# Mutating a minibinder against a Bacillales trehalose utilisation protein

The target is a trehalose utilisation protein from Bacillales, possibly a single domain of it.

Target sequence: MKSIYAIVGDYYHAEEPIRQSLNLAMKPLIDSGSYTLEYISAEELMERLATKPAAVILFKEDRINPKDEIIQSWLTEDISAAIVRYVEEGGGFLNWHSGLASYPPDSAFVNMLRGYFISHPPKNQVVRYQGTLPLDNSKEGSKEITFEIMDEHYFVSCDEANTSVFLRSASIDGSSIAGWQHPFGQGKVCCVTPAHNKEGLLHDSMIELLQSSVQAVL

Starting binder: MSDQRRLSELAKRVTLRRFLDLFNEFFARYLEENSLSVELDGGQYYLYKHGDDGEAEPILVANSPYYLYAVFRDVVPDEVRRRFLDFAESR

Backbone model:
Amino acid sequence: MKSIYAIVGDYYHAEEPIRQSLNLAMKPLIDSGSYTLEYISAEELMERLATKPAAVILFKEDRINPKDEIIQSWLTEDISAAIVRYVEEGGGFLNWHSGLASYPPDSAFVNMLRGYFISHPPKNQVVRYQGTLPLDNSKEGSKEITFEIMDEHYFVSCDEANTSVFLRSASIDGSSIAGWQHPFGQGKVCCVTPAHNKEGLLHDSMIELLQSSVQAVL
Amino acid sequence: MSDQRRLSELAKRVTLRRFLDLFNEFFARYLEENSLSVELDGGQYYLYKHGDDGEAEPILVANSPYYLYAVFRDVVPDEVRRRFLDFAESR
């Protein structure tokens, strides 16, 4: 039985829909008896990394409260270095939606991710996601995925030369990379941009994508 | 020190509002010539495009000084961006 920890929710992203989405995606792994899923706080992360979980899932931006006059960040240089070391030593890291947002681009954490959020249009749009599912070490062939959701369209910067892009997004506002994965030391990193809204998070194809993305880092 | 590192260090020592004030001061002419404006609301930067009728339409949202600065990376020469950093650091 191996542990998976999830840190989900921030000022702009209610925790409850994210947990619903991830619980659905994780159900096969949990029901198999191979893994446990535990939701933890950002404050617990350093301590919990020492237990060497199989993976960590992050859906949380860096800013504790973006409305504060002076912005406080939860991800210190020490925590950033600890995450990077954990992954280098064999841990899995799934970075999901706002897990790409507001982190310093020159941090060890963002260097490990090889991509970060830049901007989104102010209004939700029909966003088409197209590509393949990220697959684990099982060596099964790539499965194609295409779906549309009415949601926030994340535009990202991605170091394409040093990662494997598997998903792209398009809307009336433009196109972006939307999913990438790469080994990192002895571990694995996967990043996906959908989704912000509950309807997007609970879309059947989103659940399928999330399921495969978790498996890709295990 | 790289431009990315300089921007990160600047972003750590100023508020989001102060960064925007410096940005608007330095890029005022560029913003005016392109019918653009930037506002800060709820910890996020909103870029507006002003139409011929005077209506302002928001066209993107960025949640950090780095990301706001990066929006102009492809349209503003590196030396101009470095002059902005020189300007902002002196203030």

All structures and binding outcomes here are computed, and none has experimental support.

## P58L

P58L, in the binder's third strand, is predicted to strongly disfavor binding. Binder Pro58 rests against target Pro122, whereas the leucine candidate has no reliable bound model. The larger side chain may fit poorly here, but there are no new contacts to check that against. The starting binder remains the template.

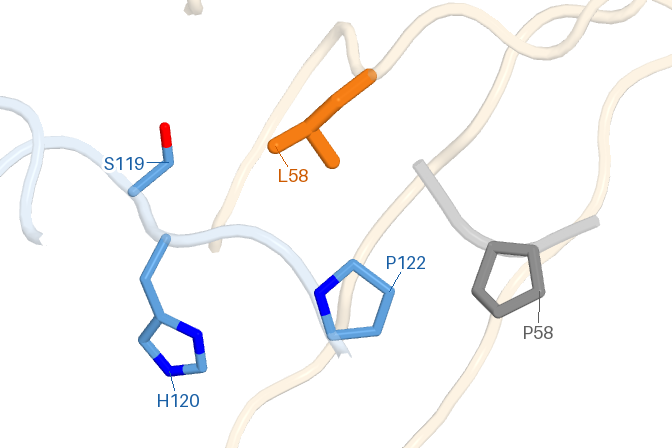
P58L overlaid on the template's pose near Ser119, His120 and Pro122, with the old side chain gray, the new one orange and target residues blue. The close-ups each come from a single predicted structure, whose polar contacts are dashed; the text follows the consensus of the predictions, so the two can differ.

## A62W + N63R

As I read the prediction, A62W + N63R is a large loss for binding. In the template, binder Ala62 on strand 3 grazes target Ile118, while Asn63 in the next loop makes a backbone hydrogen bond to target Arg63 and lies against it and Phe117. The candidate cannot be placed with confidence. Tryptophan's bulk or an arginine facing another arginine could be responsible, and the pair does not separate them.

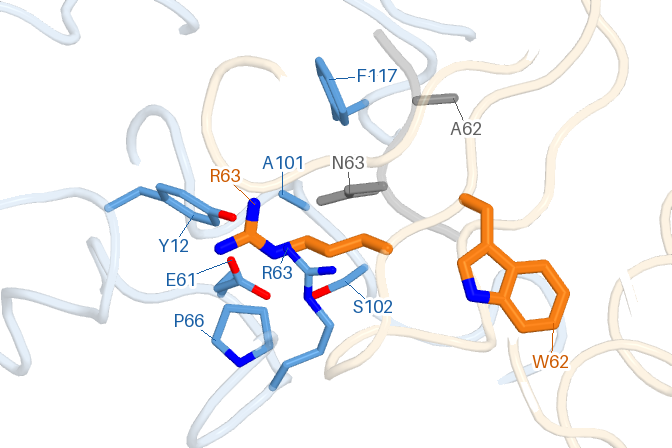
A62W + N63R overlaid on the template's pose, with target residues including Arg63, Ser102 and Phe117.

## Y67D + A70E

The binder with Y67D + A70E is predicted to outbind the template. On helix 3, binder Tyr67 contacts target Ser102, Tyr116, Phe117 and Ile118 and hydrogen bonds to the backbone of Tyr103 and Phe117. Asp67 keeps only Ile118. Binder Ala70 has no steady partner, and Glu70 just reaches target Tyr116 and Ile118. Binder Gln44 also loses its hydrogen bond to target Tyr12.

These thinner contacts do not explain the gain, and neither mutation can be credited alone. Both enter the template.

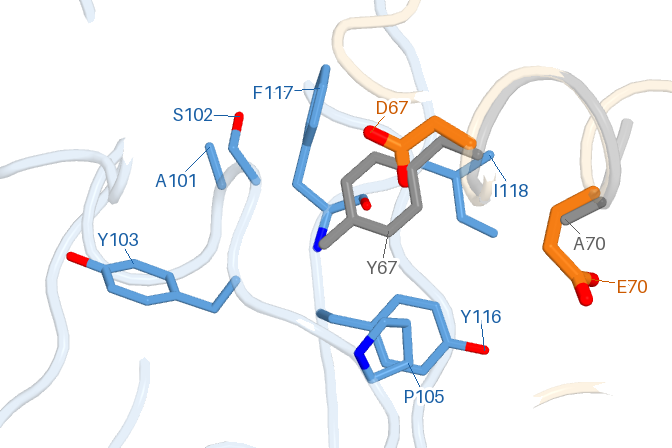
Y67D + A70E, with target residues including Ser102, Tyr116, Phe117 and Ile118.

## N24D

The N24D mutant looks like a step backward in the prediction. Binder position 24, on helix 2, has no steady target contact as either residue. Binder Leu60 gains a contact with target Ser119, which does not account for a loss. The added negative charge may act indirectly, and the template keeps Asn24.

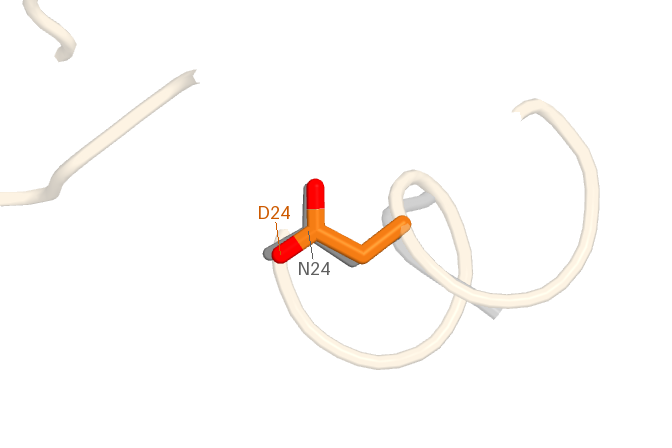
N24D, with no target residue close enough to draw.

## S64T

The binder bearing S64T is expected to stick to the target better than the template. Binder Ser64, in the loop before helix 3, has no consistent partner, while Thr64 settles against target Ser102. Elsewhere, binder Leu60 picks up target Phe155 and binder Asn63 lets go of Phe117. Threonine keeps the hydroxyl and adds a methyl group, which plausibly fills a small gap. S64T is carried forward.

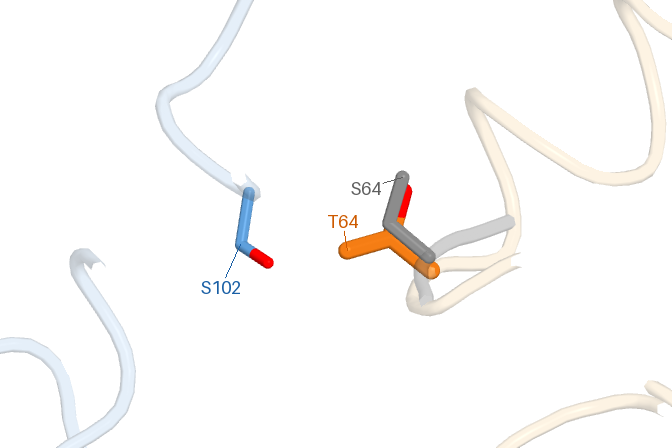
S64T beside target Ser102.

## R5Y + L60I

Under R5Y + L60I, predicted affinity hardly moves. Binder Arg5 on helix 1 forms a salt bridge with target Asp106, which the uncharged Tyr5 only brushes. On strand 3, Ile60 trades leucine's contact with target Phe155 for faint ones with Ser119, His120 and Pro122. Binder Gln4 gains a hydrogen bond to target Tyr116. Either the lost contacts matter little or the changes offset one another. The template stands.

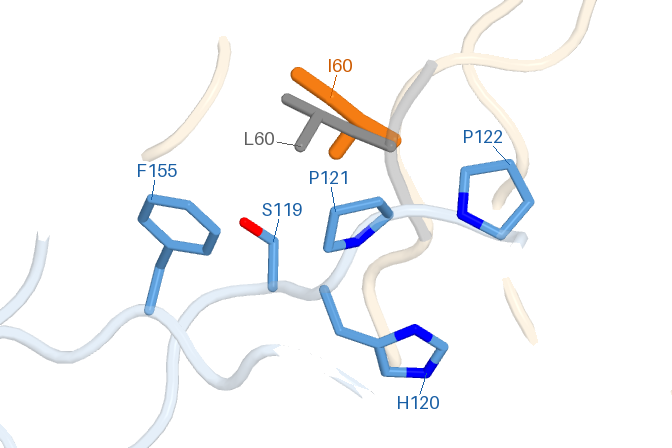
L60I with target Ser119, His120, Pro121, Pro122 and Phe155.

## Q4E

Q4E, on the binder's first helix, has a neutral influence on predicted binding. Binder Gln4 leans on target Pro105, and Glu4 only skims Pro105 and Asp106. Neither the looser contact nor the new acid near an aspartate carries a clear cost, suggesting that this position contributes little. Gln4 stays.

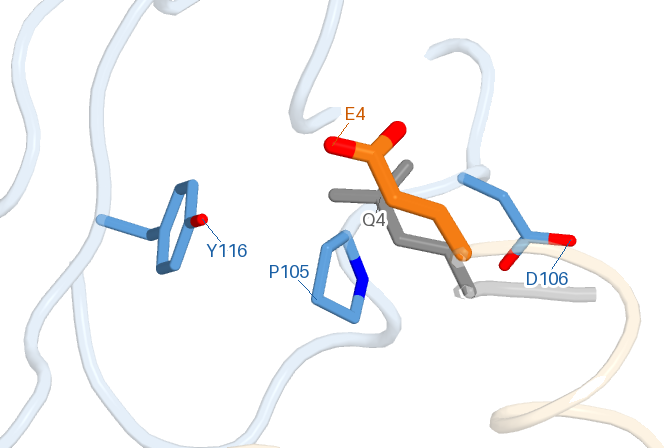
Q4E with target Pro105, Asp106 and Tyr116.

## N63I

The way I see it, N63I is a predicted loss for binding. Binder Asn63 now hydrogen bonds to target Arg63 and Ser102, in addition to its backbone bond and packing with Arg63. Ile63 lies against Arg63, Ser102 and Phe117 but makes none of those bonds. A hydrocarbon side chain cannot replace the amide, and this polar spot seems to value hydrogen bonds over added nonpolar contact. The template keeps Asn63.

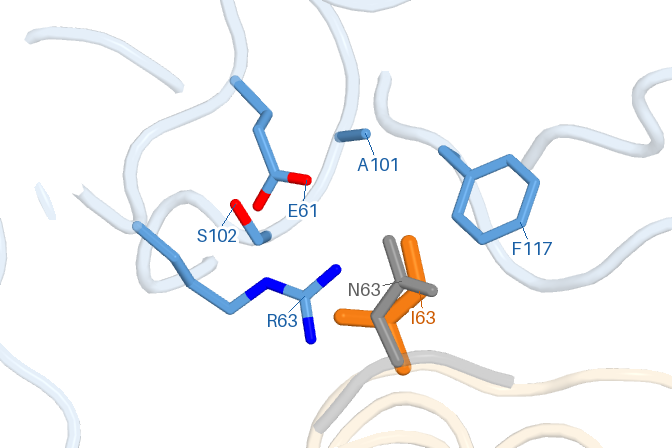
N63I with target residues including Arg63, Ser102 and Phe117.

## S8I

The binder with S8I roughly matches the template in predicted binding. Binder Ser8 on helix 1, hydrogen bonded to target Asp106 in the starting design, only grazes it in the current template. Ile8 spreads across target Pro104, Pro105 and Asp106. Proline rings are reasonable partners for a nonpolar side chain, yet the extra contact brings no clear benefit, and the mutation is not kept.

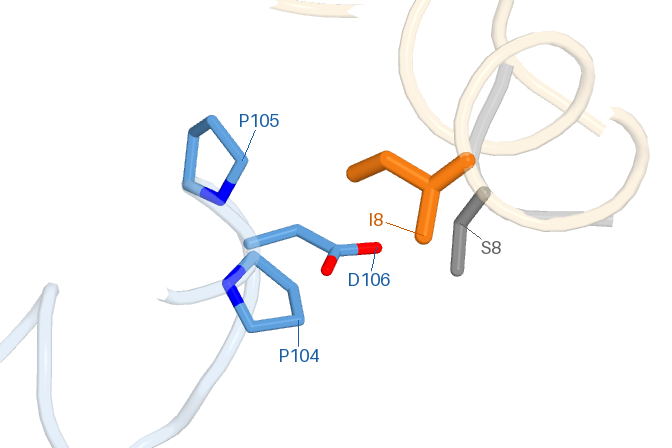
S8I with target Pro104, Pro105 and Asp106.

## G42A + L60S

Honestly, the G42A + L60S mutant looks like a wash in the model. Binder loop residue 42 hydrogen bonds to target Tyr12 through its backbone, and alanine preserves that bond. Binder Ser60 gives up target Phe155 and lightly touches Ser119, His120 and Pro122. This is the second pair to lose Phe155 without a net penalty, so that contact appears dispensable. The template is unchanged.

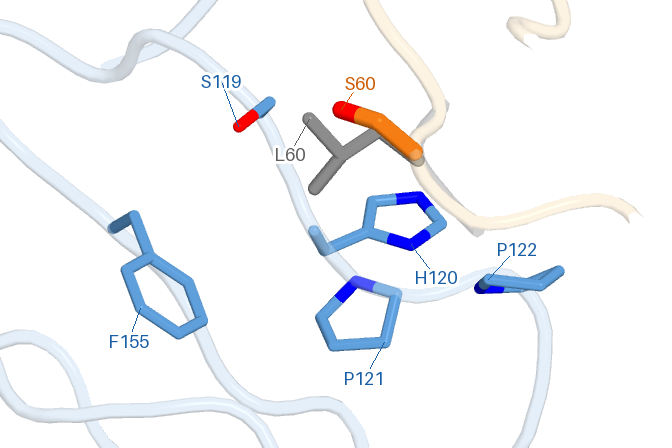
L60S with target Ser119, His120, Pro121, Pro122 and Phe155.

## G43S + Y66D

The binder bearing G43S + Y66D is predicted to hold the target far more weakly than the template. In the binder loop, Ser43 retains glycine's backbone bond to target Arg63 and adds hydrogen bonds to Tyr12 and the backbone of Pro66, which it also presses against. On helix 3, Asp66 still contacts target Pro105, as Tyr66 does.

The losses lie elsewhere: binder Thr15 leaves target Glu69, and the backbone bonds from binder Gly42 to target Tyr12 and from binder Asn63 to target Arg63 disappear. The serine may displace its loop, or aspartate may be a poor substitute for an aromatic ring against proline. Neither is tested alone, and neither is kept.

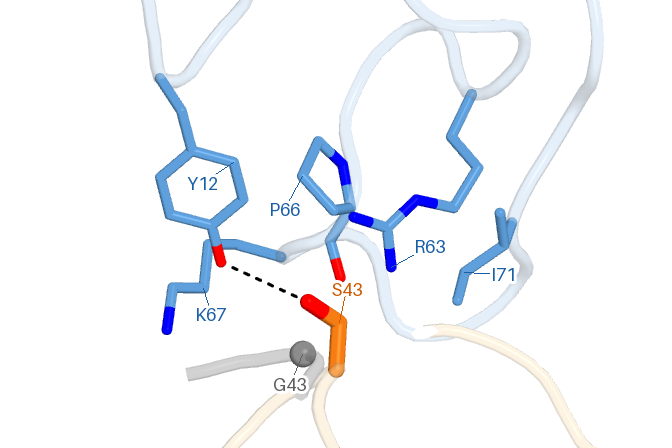
G43S with target Tyr12, Arg63, Pro66, Lys67 and Ile71.

## S8V

Under S8V, the computed affinity moves sharply upward. Where binder Ser8 merely skims target Asp106, Val8 sits against Pro104, Pro105 and Asp106. Contacts also form farther away: binder Leu16 makes a backbone-to-backbone hydrogen bond with target Glu69, binder Thr64 reaches target Ile71, and binder Tyr66 bonds to the backbone of target Ser102.

Isoleucine touches the same target residues without a gain, so nonpolar contact alone is not the explanation. Valine is one carbon smaller and may let the rest of the binder seat more closely. S8V joins the template.

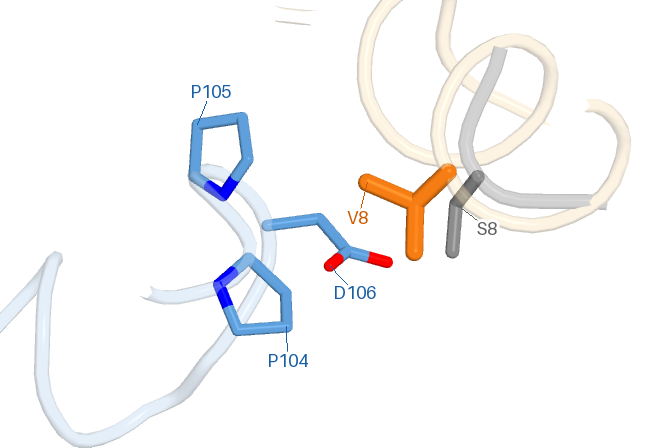
S8V with target Pro104, Pro105 and Asp106.

## P58A

P58A, on the binder's third strand, leaves predicted binding about where it is. Ala58 contacts target Pro122 just as Pro58 does. Set beside the leucine result on an earlier template, this suggests that the position needs a compact side chain more than the proline ring itself. Pro58 is retained.

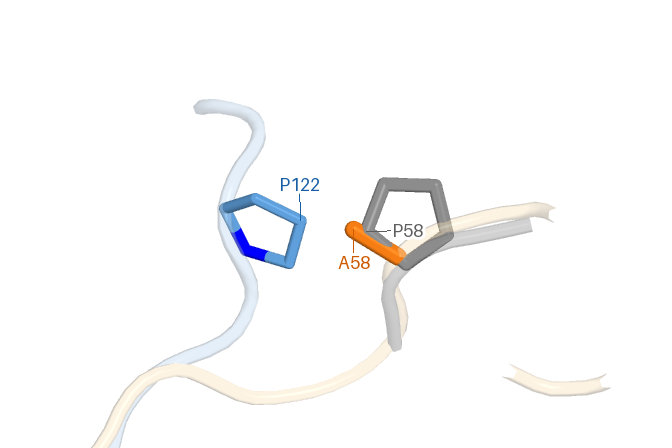
P58A beside target Pro122.

## N24D + Y69R

To my eye, N24D + Y69R is a large predicted loss. Neither binder position, on helices 2 and 3 respectively, contacts the target steadily before or after mutation. Even so, binder Leu60 loses target Phe155, and binder Asn63 loses a hydrogen bond to target Arg63. The new charges may disturb the binder's own structure. N24D is already unfavorable alone on an earlier template, so the share due to Y69R is uncertain. Both are dropped.

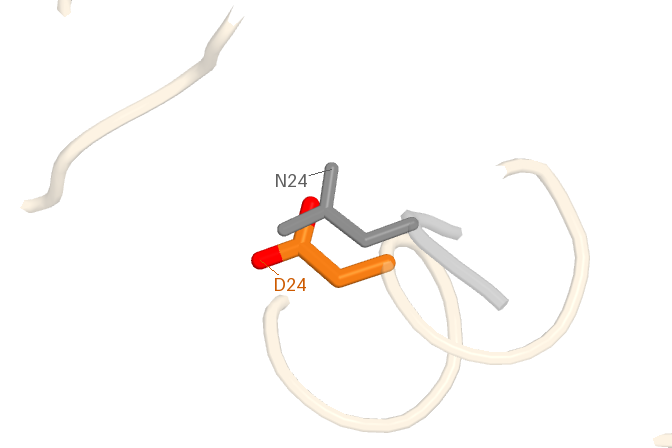
N24D, with no target residue near enough to be shown.

## P58K + L60K

The binder with P58K + L60K is predicted to underperform the template by a wide margin. On strand 3, Lys58 still contacts target Pro122, but Lys60 loses Phe155 and only brushes Ser119, His120 and Pro122. Binder Thr64 also parts from target Ile71. Earlier pairs tolerate losing Phe155, so a long side chain at 58 or two nearby positive charges seem likelier causes, though the mutations are not separated. The template stands.

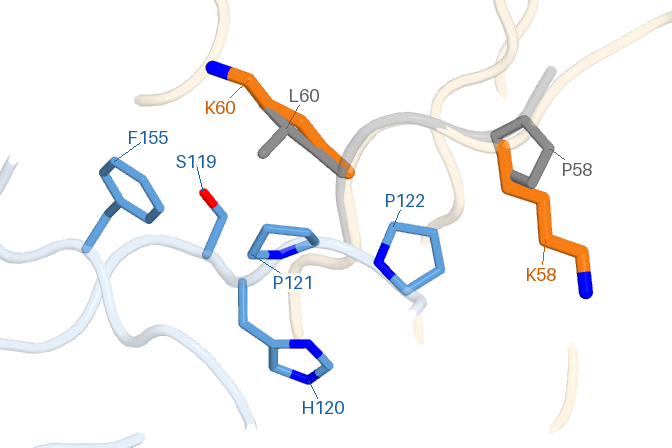
P58K + L60K with target Ser119, His120, Pro121, Pro122 and Phe155.

## V76I

The V76I mutant looks like a wash in the prediction. This binder loop position has no steady target contact with either of these similar side chains. Binder Gln44 stops packing against target Tyr12, with no evident cost. Val76 stays.

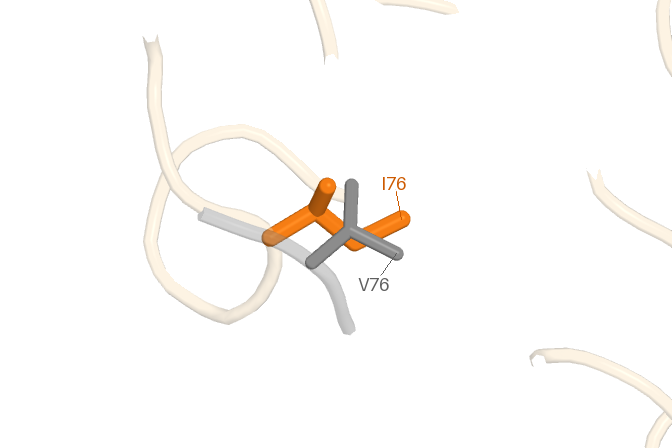
V76I, with no target residue within drawing range.

## What the predictions favor

The best design carries S8V + S64T + Y67D + A70E. It has a confidently modelled interface and is predicted to bind far better than the starting binder.

Final binder: MSDQRRLVELAKRVTLRRFLDLFNEFFARYLEENSLSVELDGGQYYLYKHGDDGEAEPILVANTPYDLYEVFRDVVPDEVRRRFLDFAESR

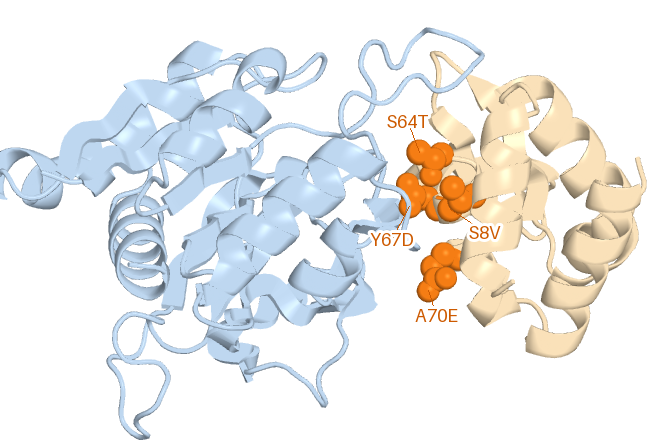
The final complex, with the target pale blue, the binder pale orange and side chains that differ from the start as orange spheres.

The predictions favor compact, close-fitting side chains. Against the target's Pro104 to Asp106 stretch, binder position 8 does best with valine, and Tyr66 lies along the overlapping stretch from Ser102 to Pro105. Binder position 63 favors asparagine, which hydrogen bonds to target Arg63 and Ser102, and position 64 favors threonine, against Ser102 and Ile71. Position 58 suits proline or alanine beside target Pro122. Binder Asp67 and Glu70 both end up against target Ile118, but their benefit is shown only as a pair.

Backbone hydrogen bonds complete the modelled interface, linking binder Leu16, Gly43 and Val61 to target Glu69, Arg63 and His120 respectively. Binder position 4 tolerates glutamate, and positions 5, 42 and 60 accept some changes in the pairs tried.

The predictions argue against long side chains at binder position 58, isoleucine at 63 and aspartate at 24, even though that last position lies outside the interface. They also disfavor A62W + N63R, G43S + Y66D, N24D + Y69R and P58K + L60K as combinations. Added contact at a mutated residue is a poor guide by itself, since it can come with lost hydrogen bonds there or elsewhere.